# Side-chain changes in a minibinder against methionine synthase

An asparagine on one of the target's helices offered hydrogen bonds right beside a hydrophobic stretch of isoleucine and leucine. The target was a Bacillota methionine synthase, possibly a single domain of it, and a 73-residue minibinder lay across this site with two helices.

Target sequence: MIHAAGAAQAAFEVIKANMADKNMDTAGKGRIVLATVKGDIHDIGKNIVKTLLENYGYTVIDLGRDVGSQEIVEAAVRYSADIVGLSALMTTTLRSMEKTIALLHQNNVPAKIMVGGAVLTAEYAKTIGADYYARDAKAAVDIAKEIIG

Starting binder: PSEEEKKMIKPIIKISGKIIDFLVDTQEELHDIYFHGEGVSEEEKEQLEEDMEELLGILEHVAKFNRAAMALQ

Co-folded model of the target and the binder:
């Protein structure tokens, strides 16, 4: 026990030192664009997803909240996204999500489309042409692992 | 890291991963109450926002710690 405690403390200190090193390589497994669609004012759920995805080694391009469809499409192309993750938290903003998905398809963006948010169902996600529905942040990670690895 | 330090990194990764899971689950429960809870006053929603933001900060820190530990494997 005493030896294990000393080794644990030393390991903890090495880990803490590595946290402070801003040069830690984060070469990502893949690129994921995240956005909360236009009209939504909270992005706490998206930020949980971002944090978890980064923990698993993905590069997250977080566009924030209240993001227009054209900006999402441009980011997906610019960053060669493997996944575009869209969030909507209100029924009134589901139309913005639907428009964004249509625009992504019209522009032949190769990224897979993952949707989530408090007002969504799997049935609606399928109807609007999303490739995946993430019921929670853990599901979003599982989807990313499926698509990218 | 030394061989003794390497032996302890693996269980630290496992435990911090469980803490992340707990924090995510807690965040999801508060988020659900905020959007779907019955009888939640505006004052209670303000408190939930503050609690969820505080928990997010903790999650970000533990996730960074976990990531840094995994990089040492």
């Amino acid at each position: 026990m005493i030896h294990a405690a000393g080794a644990a403390q030393a390991a903890f200190e090495v880990i803490k030192a590595n946290m402070a090193d801003k040069n830690m390589d984060t070469a990502g497994k893949g690129r994921i664009v995240l956005a909360t669609v236009k009209g939504d004012i909270h992005d706490i759920g998206k930020n949980i997803v971002k944090t978890l995805l980064e923990n698993y080694g993905y590069t997250v391009i977080d566009l924030g909240r209240d993001v227009g469809s054209q900006e999402i499409v441009e980011a997906a192309v610019r960053y060669s996204a493997d996944i575009v993750g869209l969030s909507a938290l209100m029924t009134t903003t589901l139309r913005s999500m639907e428009k964004t998905i249509a625009l992504l398809h019209q522009n032949n963006v190769p990224a897979k489309i993952m949707v989530g948010g408090a007002v969504l169902t799997a049935e609606y996600a399928k109807t609007i042409g999303a490739d995946y529905y993430a019921r929670d942040a853990k599901a979003a990670v599982d989807i990313a692992k499926e698509i990218i690895g | 890291p030394s061989e003794e330090e390497k032996k302890m990194i693996k269980p630290i990764i496992k435990i911090s991963g469980k803490i992340i899971d707990f924090l995510v689950d807690t965040q999801e429960e508060l988020h659900d109450i905020y959007f779907h809870g019955e009888g939640v006053s505006e004052e209670e929603k303000e408190q939930l926002e503050e609690d969820m933001e505080e928990l997010l900060g903790i999650l970000e820190h533990v996730a960074k710690f976990n990531r840094a530990a995994m990089a040492l494997q």

All structures and binding changes here were computed, and none was measured in an experiment. Each variant was built on the current lead and compared with it.

## p.Gln27Phe/p.Met70Gln

The pair p.Gln27Phe/p.Met70Gln was expected to enhance affinity and became the current lead. On binder helix 1, Gln27 had rested against target Ile48, whereas Phe27 also covered target Ile44 and Gly45. On helix 2, Gln70 gave up methionine's faint contact with target Asn55. A hydrophobic side chain on a nonpolar patch seemed the likelier contributor, although neither mutation was tested alone.

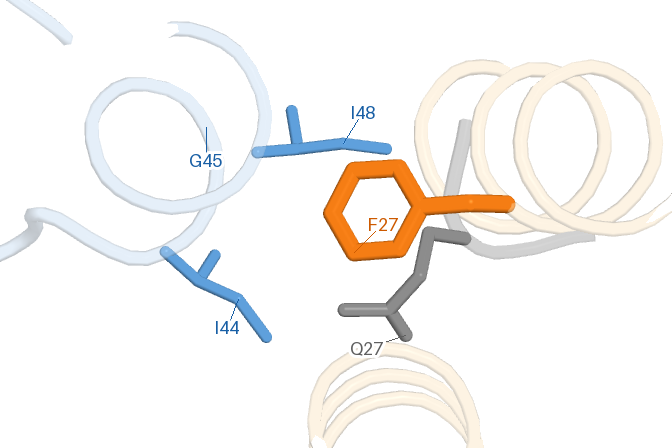
Binder p.Gln27Phe, with the old side chain gray, the new one orange, and target Ile44, Gly45 and Ile48 blue. Each close-up shows one of several predicted models, with close polar atoms joined by dashes; the text counts only contacts that most of the models share.

## p.Met52Arg/p.Arg67Glu

Predicted binding was far weaker with p.Met52Arg/p.Arg67Glu, and the binder could not be placed reliably. On helix 2, Met52 had lain against target Ile44, and Arg67 against target Glu54 and Asn55. Either a charge beside the isoleucine or repulsion between glutamates could have been responsible.

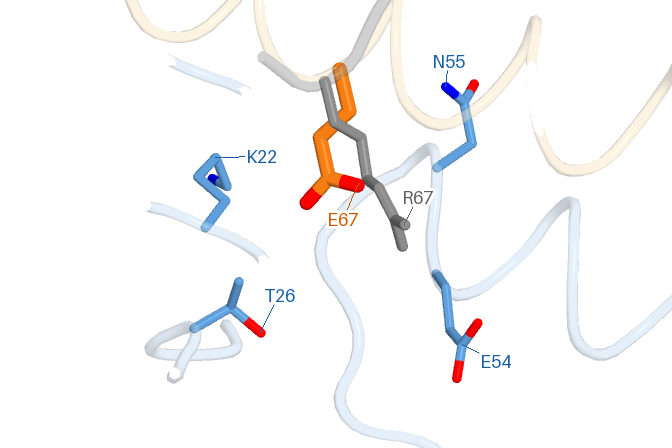
Binder p.Arg67Glu with target Lys22, Thr26, Glu54 and Asn55.

## p.Asp21Trp

On its own, p.Asp21Trp was predicted to stabilize the complex, and it was carried forward. Asp21 on helix 1 had only grazed target Lys138, while tryptophan reached target Leu52, Tyr56 and Lys138. Its broad ring probably buried enough nonpolar surface to outweigh the loss of binder Asp25's salt bridge and Val24's contact with that lysine.

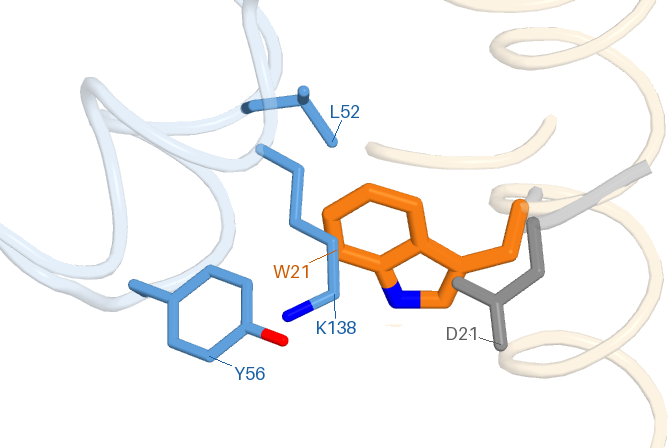
Binder p.Asp21Trp with target Leu52, Tyr56 and Lys138.

## p.His36Tyr/p.Glu53Tyr

With p.His36Tyr/p.Glu53Tyr, predicted binding was essentially unchanged, so the current lead stood. Binder Tyr36 kept histidine's contact with target Ala118 and added a hydrogen bond to its backbone. Binder Tyr53 stayed against target Ile44 and bonded to Asp43, while binder Arg67 lost its bond to the target Glu54 backbone. New hydrogen bonds may have gained little because they replaced bonds to water.

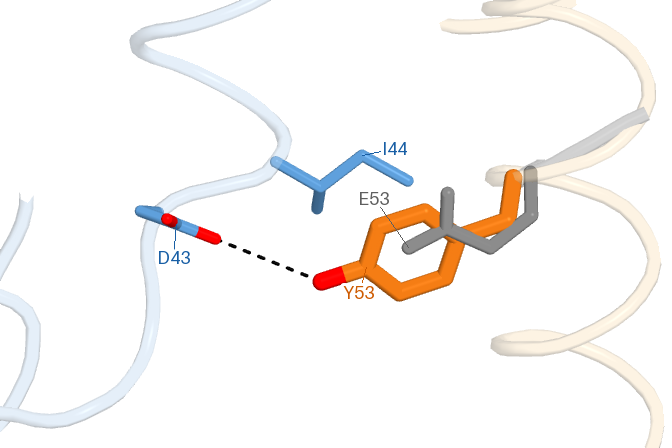
Binder p.Glu53Tyr with target Asp43 and Ile44.

## p.Asn66Ser/p.Leu72Tyr

The variant p.Asn66Ser/p.Leu72Tyr was expected to reduce affinity. Late in helix 2, the shorter Ser66 lost asparagine's hydrogen bond to target Asn55. Binder Tyr72 retained target Val14 and Asn18 but lost leucine's contact with Ile15. Either loss could have mattered, and a new bond from binder Trp21 to target Tyr56 apparently did not compensate.

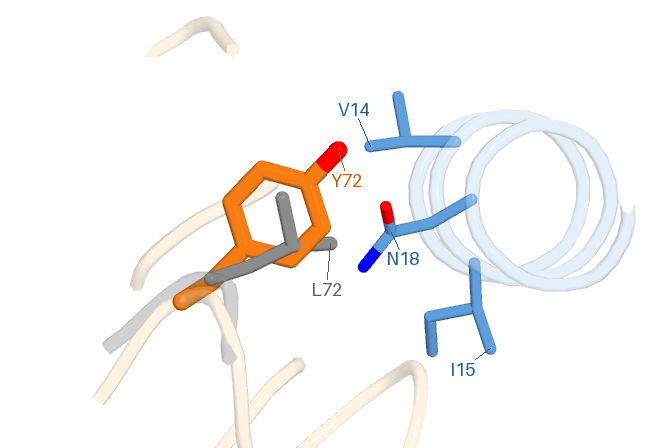
Binder p.Leu72Tyr with target Val14, Ile15 and Asn18.

## p.Phe35Ala/p.Glu53Val

Combining p.Phe35Ala/p.Glu53Val was predicted to destabilize the complex. Binder Phe35 had covered target loop residues Leu89 and Ala118, which alanine no longer held. Binder Val53 lost glutamate's contact with target Ile44, and binder Phe27 came away from target Gly45. Reduced packing was a plausible cause, with each mutation's share unresolved.

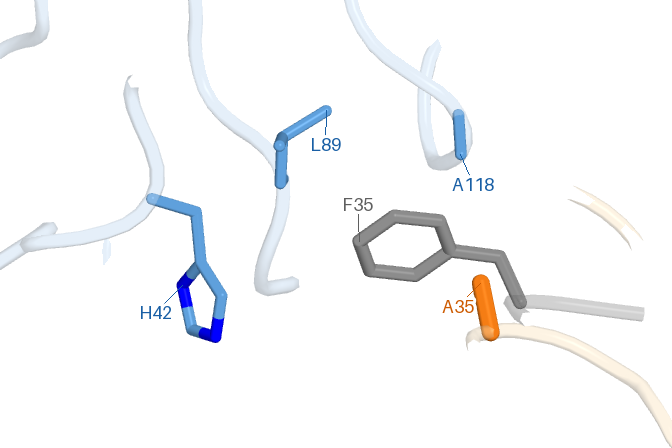
Binder p.Phe35Ala with target His42, Leu89 and Ala118.

## p.Ile20Phe/p.Arg67Pro

For p.Ile20Phe/p.Arg67Pro, predicted binding was much weaker, with no dependable arrangement of the complex. Binder Ile20 had brushed target Leu52 and Asn55, while binder Arg67 had bonded to the target Glu54 backbone and leaned on Asn55. Proline may have distorted helix 2, or phenylalanine may have lacked room.

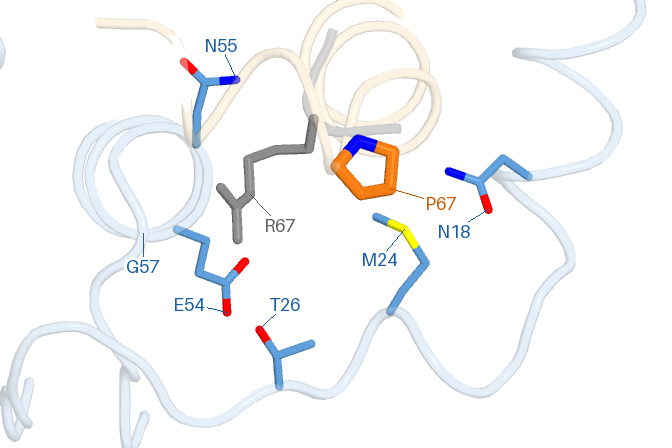
Binder p.Arg67Pro, laid onto the earlier design's pose, with target Asn18, Met24, Thr26, Glu54, Asn55 and Gly57.

## p.Trp21Asp/p.Lys64Arg

Expected affinity fell with p.Trp21Asp/p.Lys64Arg. Binder Asp21 surrendered the ring's contacts with target Leu52 and Tyr56 and scarcely reached Lys138, which binder Val24 touched again. Binder Arg64 replaced lysine's packing against target Met19 with a hydrogen bond to its backbone. Given the earlier single mutation at position 21, losing tryptophan was the probable cause.

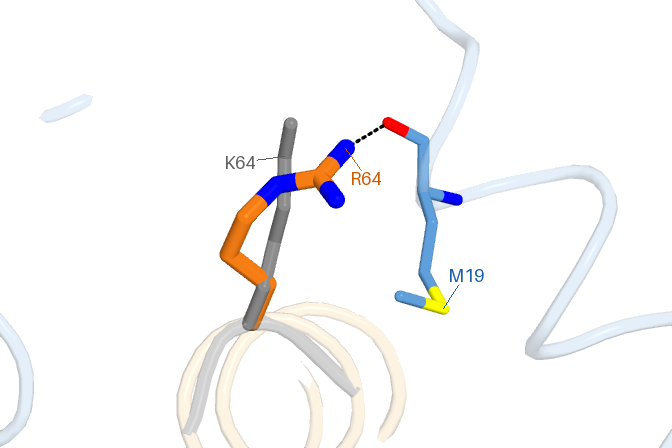
Binder p.Lys64Arg with target Met19.

## p.Glu4Phe/p.Phe65Gln

The mutations p.Glu4Phe/p.Phe65Gln were predicted to destabilize the complex severely. Binder Phe65 had nestled among target Phe12, Ile15, Lys16 and Met19, but glutamine retained only Phe12. Binder Phe4 settled on target Ala7, which glutamate had skimmed, yet binder Glu5 and Met8 lost their contacts with that alanine-rich helix. Removing a ring from a largely hydrophobic patch probably hurt, though the N-terminal losses may also have counted.

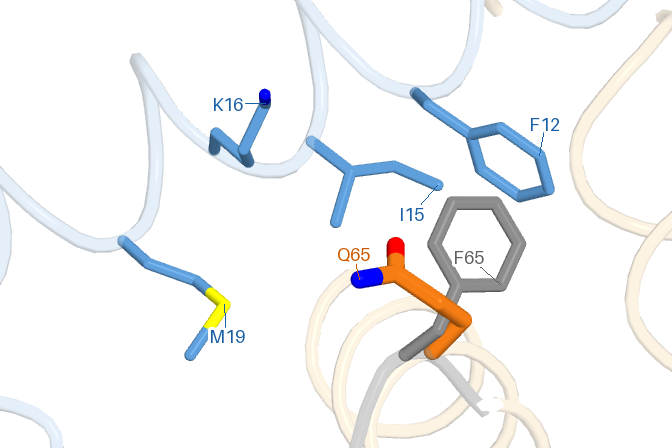
Binder p.Phe65Gln with target Phe12, Ile15, Lys16 and Met19.

## p.Ala63Gln

The single mutation p.Ala63Gln was expected to reduce affinity sharply. On helix 2, the backbone of Ala63 had hydrogen-bonded to target Asn55. Glutamine pressed against target Thr51, Leu52 and Asn55, but that bond disappeared, as did binder Asn66's bond to the same asparagine. Binder Phe27 and Glu53 also lost target Gly45 and Ile44, respectively. The larger side chain seemed to act as a wedge where the helices needed to sit close.

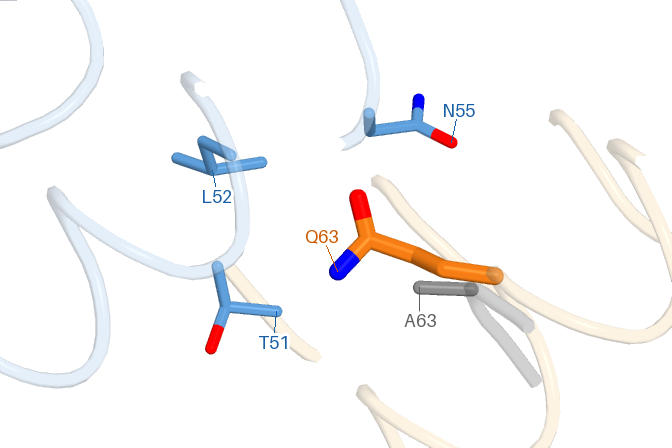
Binder p.Ala63Gln with target Thr51, Leu52 and Asn55.

## p.Glu5Phe/p.Phe35Met

Predicted binding was weaker for p.Glu5Phe/p.Phe35Met, at opposite ends of helix 1. Binder Phe5 traded glutamate's contact with target Ala10 for Ala11 and Val14, and binder Ile9 reached target Ile15. Binder Met35, however, lost target Ala118 and hardly met Leu89, while binder Glu28 neared the like-charged target Asp136. Together with the alanine variant, this suggested a preference for the ring at position 35, without isolating it.

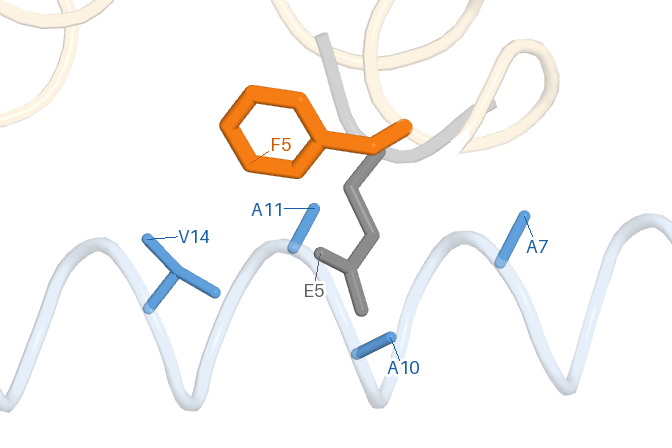
Binder p.Glu5Phe with target Ala7, Ala10, Ala11 and Val14.

## p.Ile20Tyr/p.Lys64Ile

Introducing p.Ile20Tyr/p.Lys64Ile was predicted to destabilize the complex greatly, leaving its geometry uncertain. Binder Ile20 had lightly touched target Leu52 and Asn55, and binder Lys64 had rested on target Met19. An aromatic at position 20 again accompanied a large loss, hinting at crowding, though both cases included another mutation.

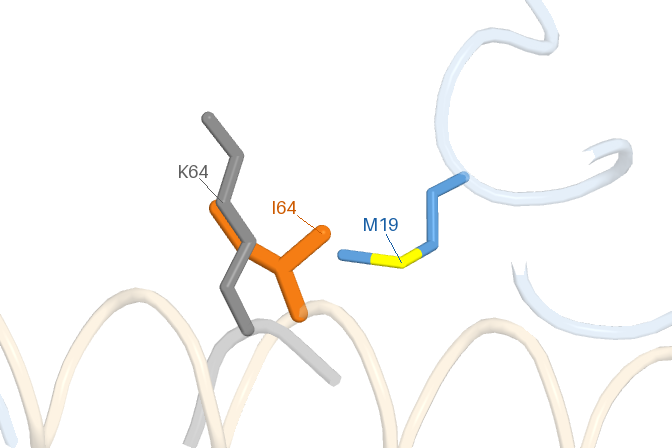
Binder p.Lys64Ile with target Met19.

## p.Glu53Lys

The charge reversal p.Glu53Lys left expected affinity about the same and was not kept. Lysine lay against target Ile44 just as glutamate had, suggesting that the sign of the charge mattered little at this helix 2 position.

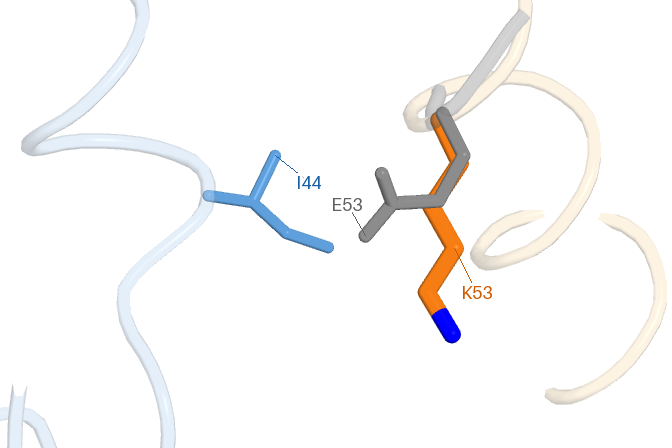
Binder p.Glu53Lys with target Ile44.

## p.Trp21Val/p.Leu59Tyr

With p.Trp21Val/p.Leu59Tyr, predicted binding was far weaker and no convincing placement emerged. Valine was probably too short to span target Leu52, Tyr56 and Lys138 as binder Trp21 had. Binder Leu59 had fitted against target Ile48 and Thr51, where tyrosine may have been too bulky.

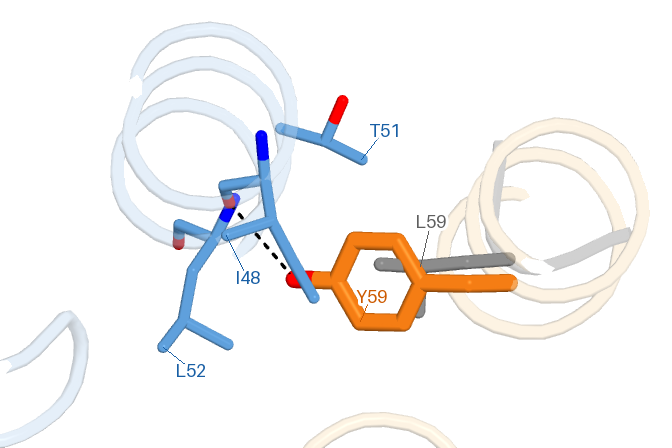
Binder p.Leu59Tyr with target Ile48, Thr51 and Leu52.

## p.Glu53Asp/p.Leu59Glu

The pair p.Glu53Asp/p.Leu59Glu was expected to reduce affinity drastically, and its contacts could not be assigned with confidence. Binder position 53, beside target Ile44, had tolerated tyrosine and lysine. Suspicion therefore fell on binder Glu59, which would have put a charge where leucine met target Ile48 and Thr51.

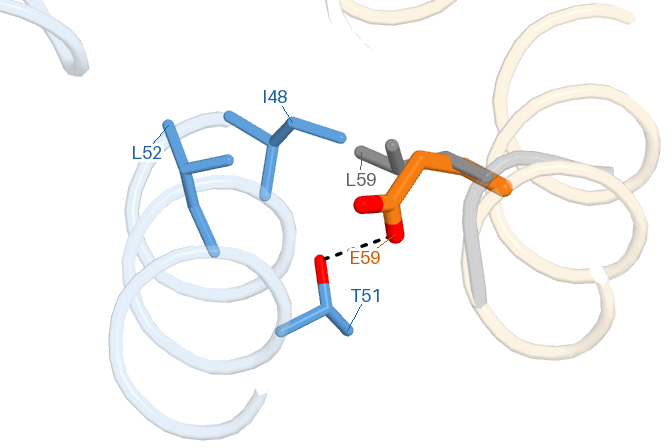
Binder p.Leu59Glu with target Ile48, Thr51 and Leu52.

## p.Glu28Asn/p.Ala63Gln

Predicted binding dropped steeply with p.Glu28Asn/p.Ala63Gln, which gave no trustworthy model of the complex. Binder Glu28 had bonded to the backbone of target Ala137, and the binder Ala63 backbone to target Asn55. Since glutamine at position 63 had caused a large loss alone, the effect of binder Asn28 remained unknown.

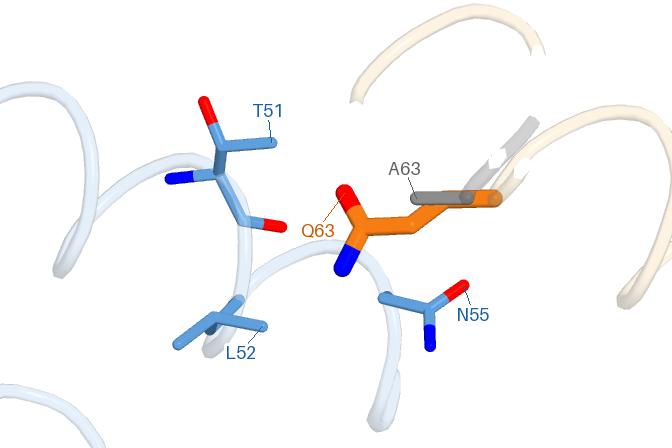
Binder p.Ala63Gln with target Thr51, Leu52 and Asn55.

## p.His36Met

The mutation p.His36Met made no appreciable difference to predicted binding, and the current lead remained. Histidine had rested on target Ala118, which methionine only brushed. As with the tyrosine variant, this implied that binder position 36 contributed little.

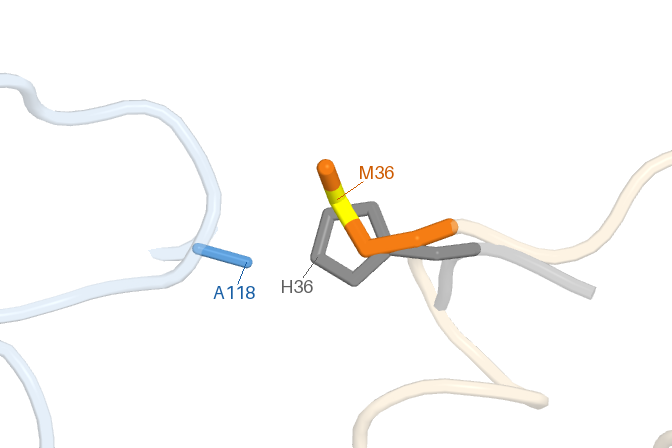
Binder p.His36Met with target Ala118.

## p.Phe27Ile/p.Asp51Thr

The variant p.Phe27Ile/p.Asp51Thr was expected to enhance affinity greatly and became the current lead. Binder Ile27 kept target Ile48 but gave up Ile44 and Gly45. Binder His31 now met target Ile44, binder Phe35 added target His42, and binder Glu28 approached the like-charged target Asp136. Neither aspartate nor threonine at binder position 51 consistently touched the target.

The smaller isoleucine may have let helix 1 settle closer, or threonine may have acted through the binder's own structure or charge. The contacts did not fully explain a gain this large.

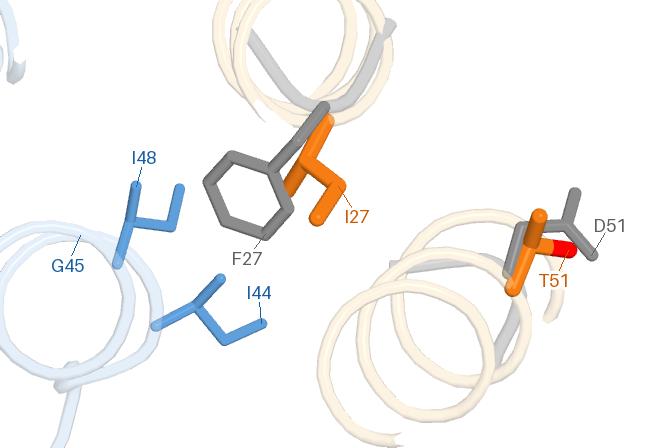
Binder p.Phe27Ile/p.Asp51Thr with target Ile44, Gly45 and Ile48.

## The resulting design and the target's preferences

The best design overall carried p.Asp21Trp/p.Gln27Ile/p.Asp51Thr/p.Met70Gln. Its predicted binding was far stronger than the starting binder's, and its interface was modelled with confidence.

Final binder: PSEEEKKMIKPIIKISGKIIWFLVDTIEELHDIYFHGEGVSEEEKEQLEETMEELLGILEHVAKFNRAAQALQ

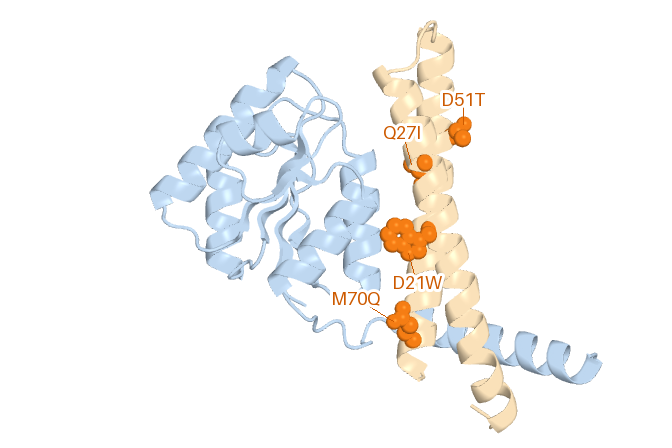
The whole final complex, with the target pale blue, the binder pale orange and side chains that differ from the start as orange spheres.

The clearest preferences in the predictions, each isolated by a single mutation, were tryptophan at binder position 21, against target Leu52, Tyr56 and Lys138, and the small alanine over glutamine at binder position 63, beside target Asn55.

Less directly, the predictions favored a compact hydrophobic residue at binder position 27, facing target Ile48, in company with binder Thr51. They also favored keeping binder Phe35 on the target loops, Phe65 and Leu72 around target Ile15, and Leu59 against target Thr51, with binder Asn66 and Arg67 supplying hydrogen bonds. Binder positions 36 and 53 appeared tolerant.

The predictions disfavored variants with aromatics at binder position 20, tyrosine or glutamate at 59, arginine at 52, or glutamate or proline at 67, although each came with a second mutation. Overall, they favored nonpolar side chains sized to their patch, with the hydrogen bonds around target Asn55 left intact.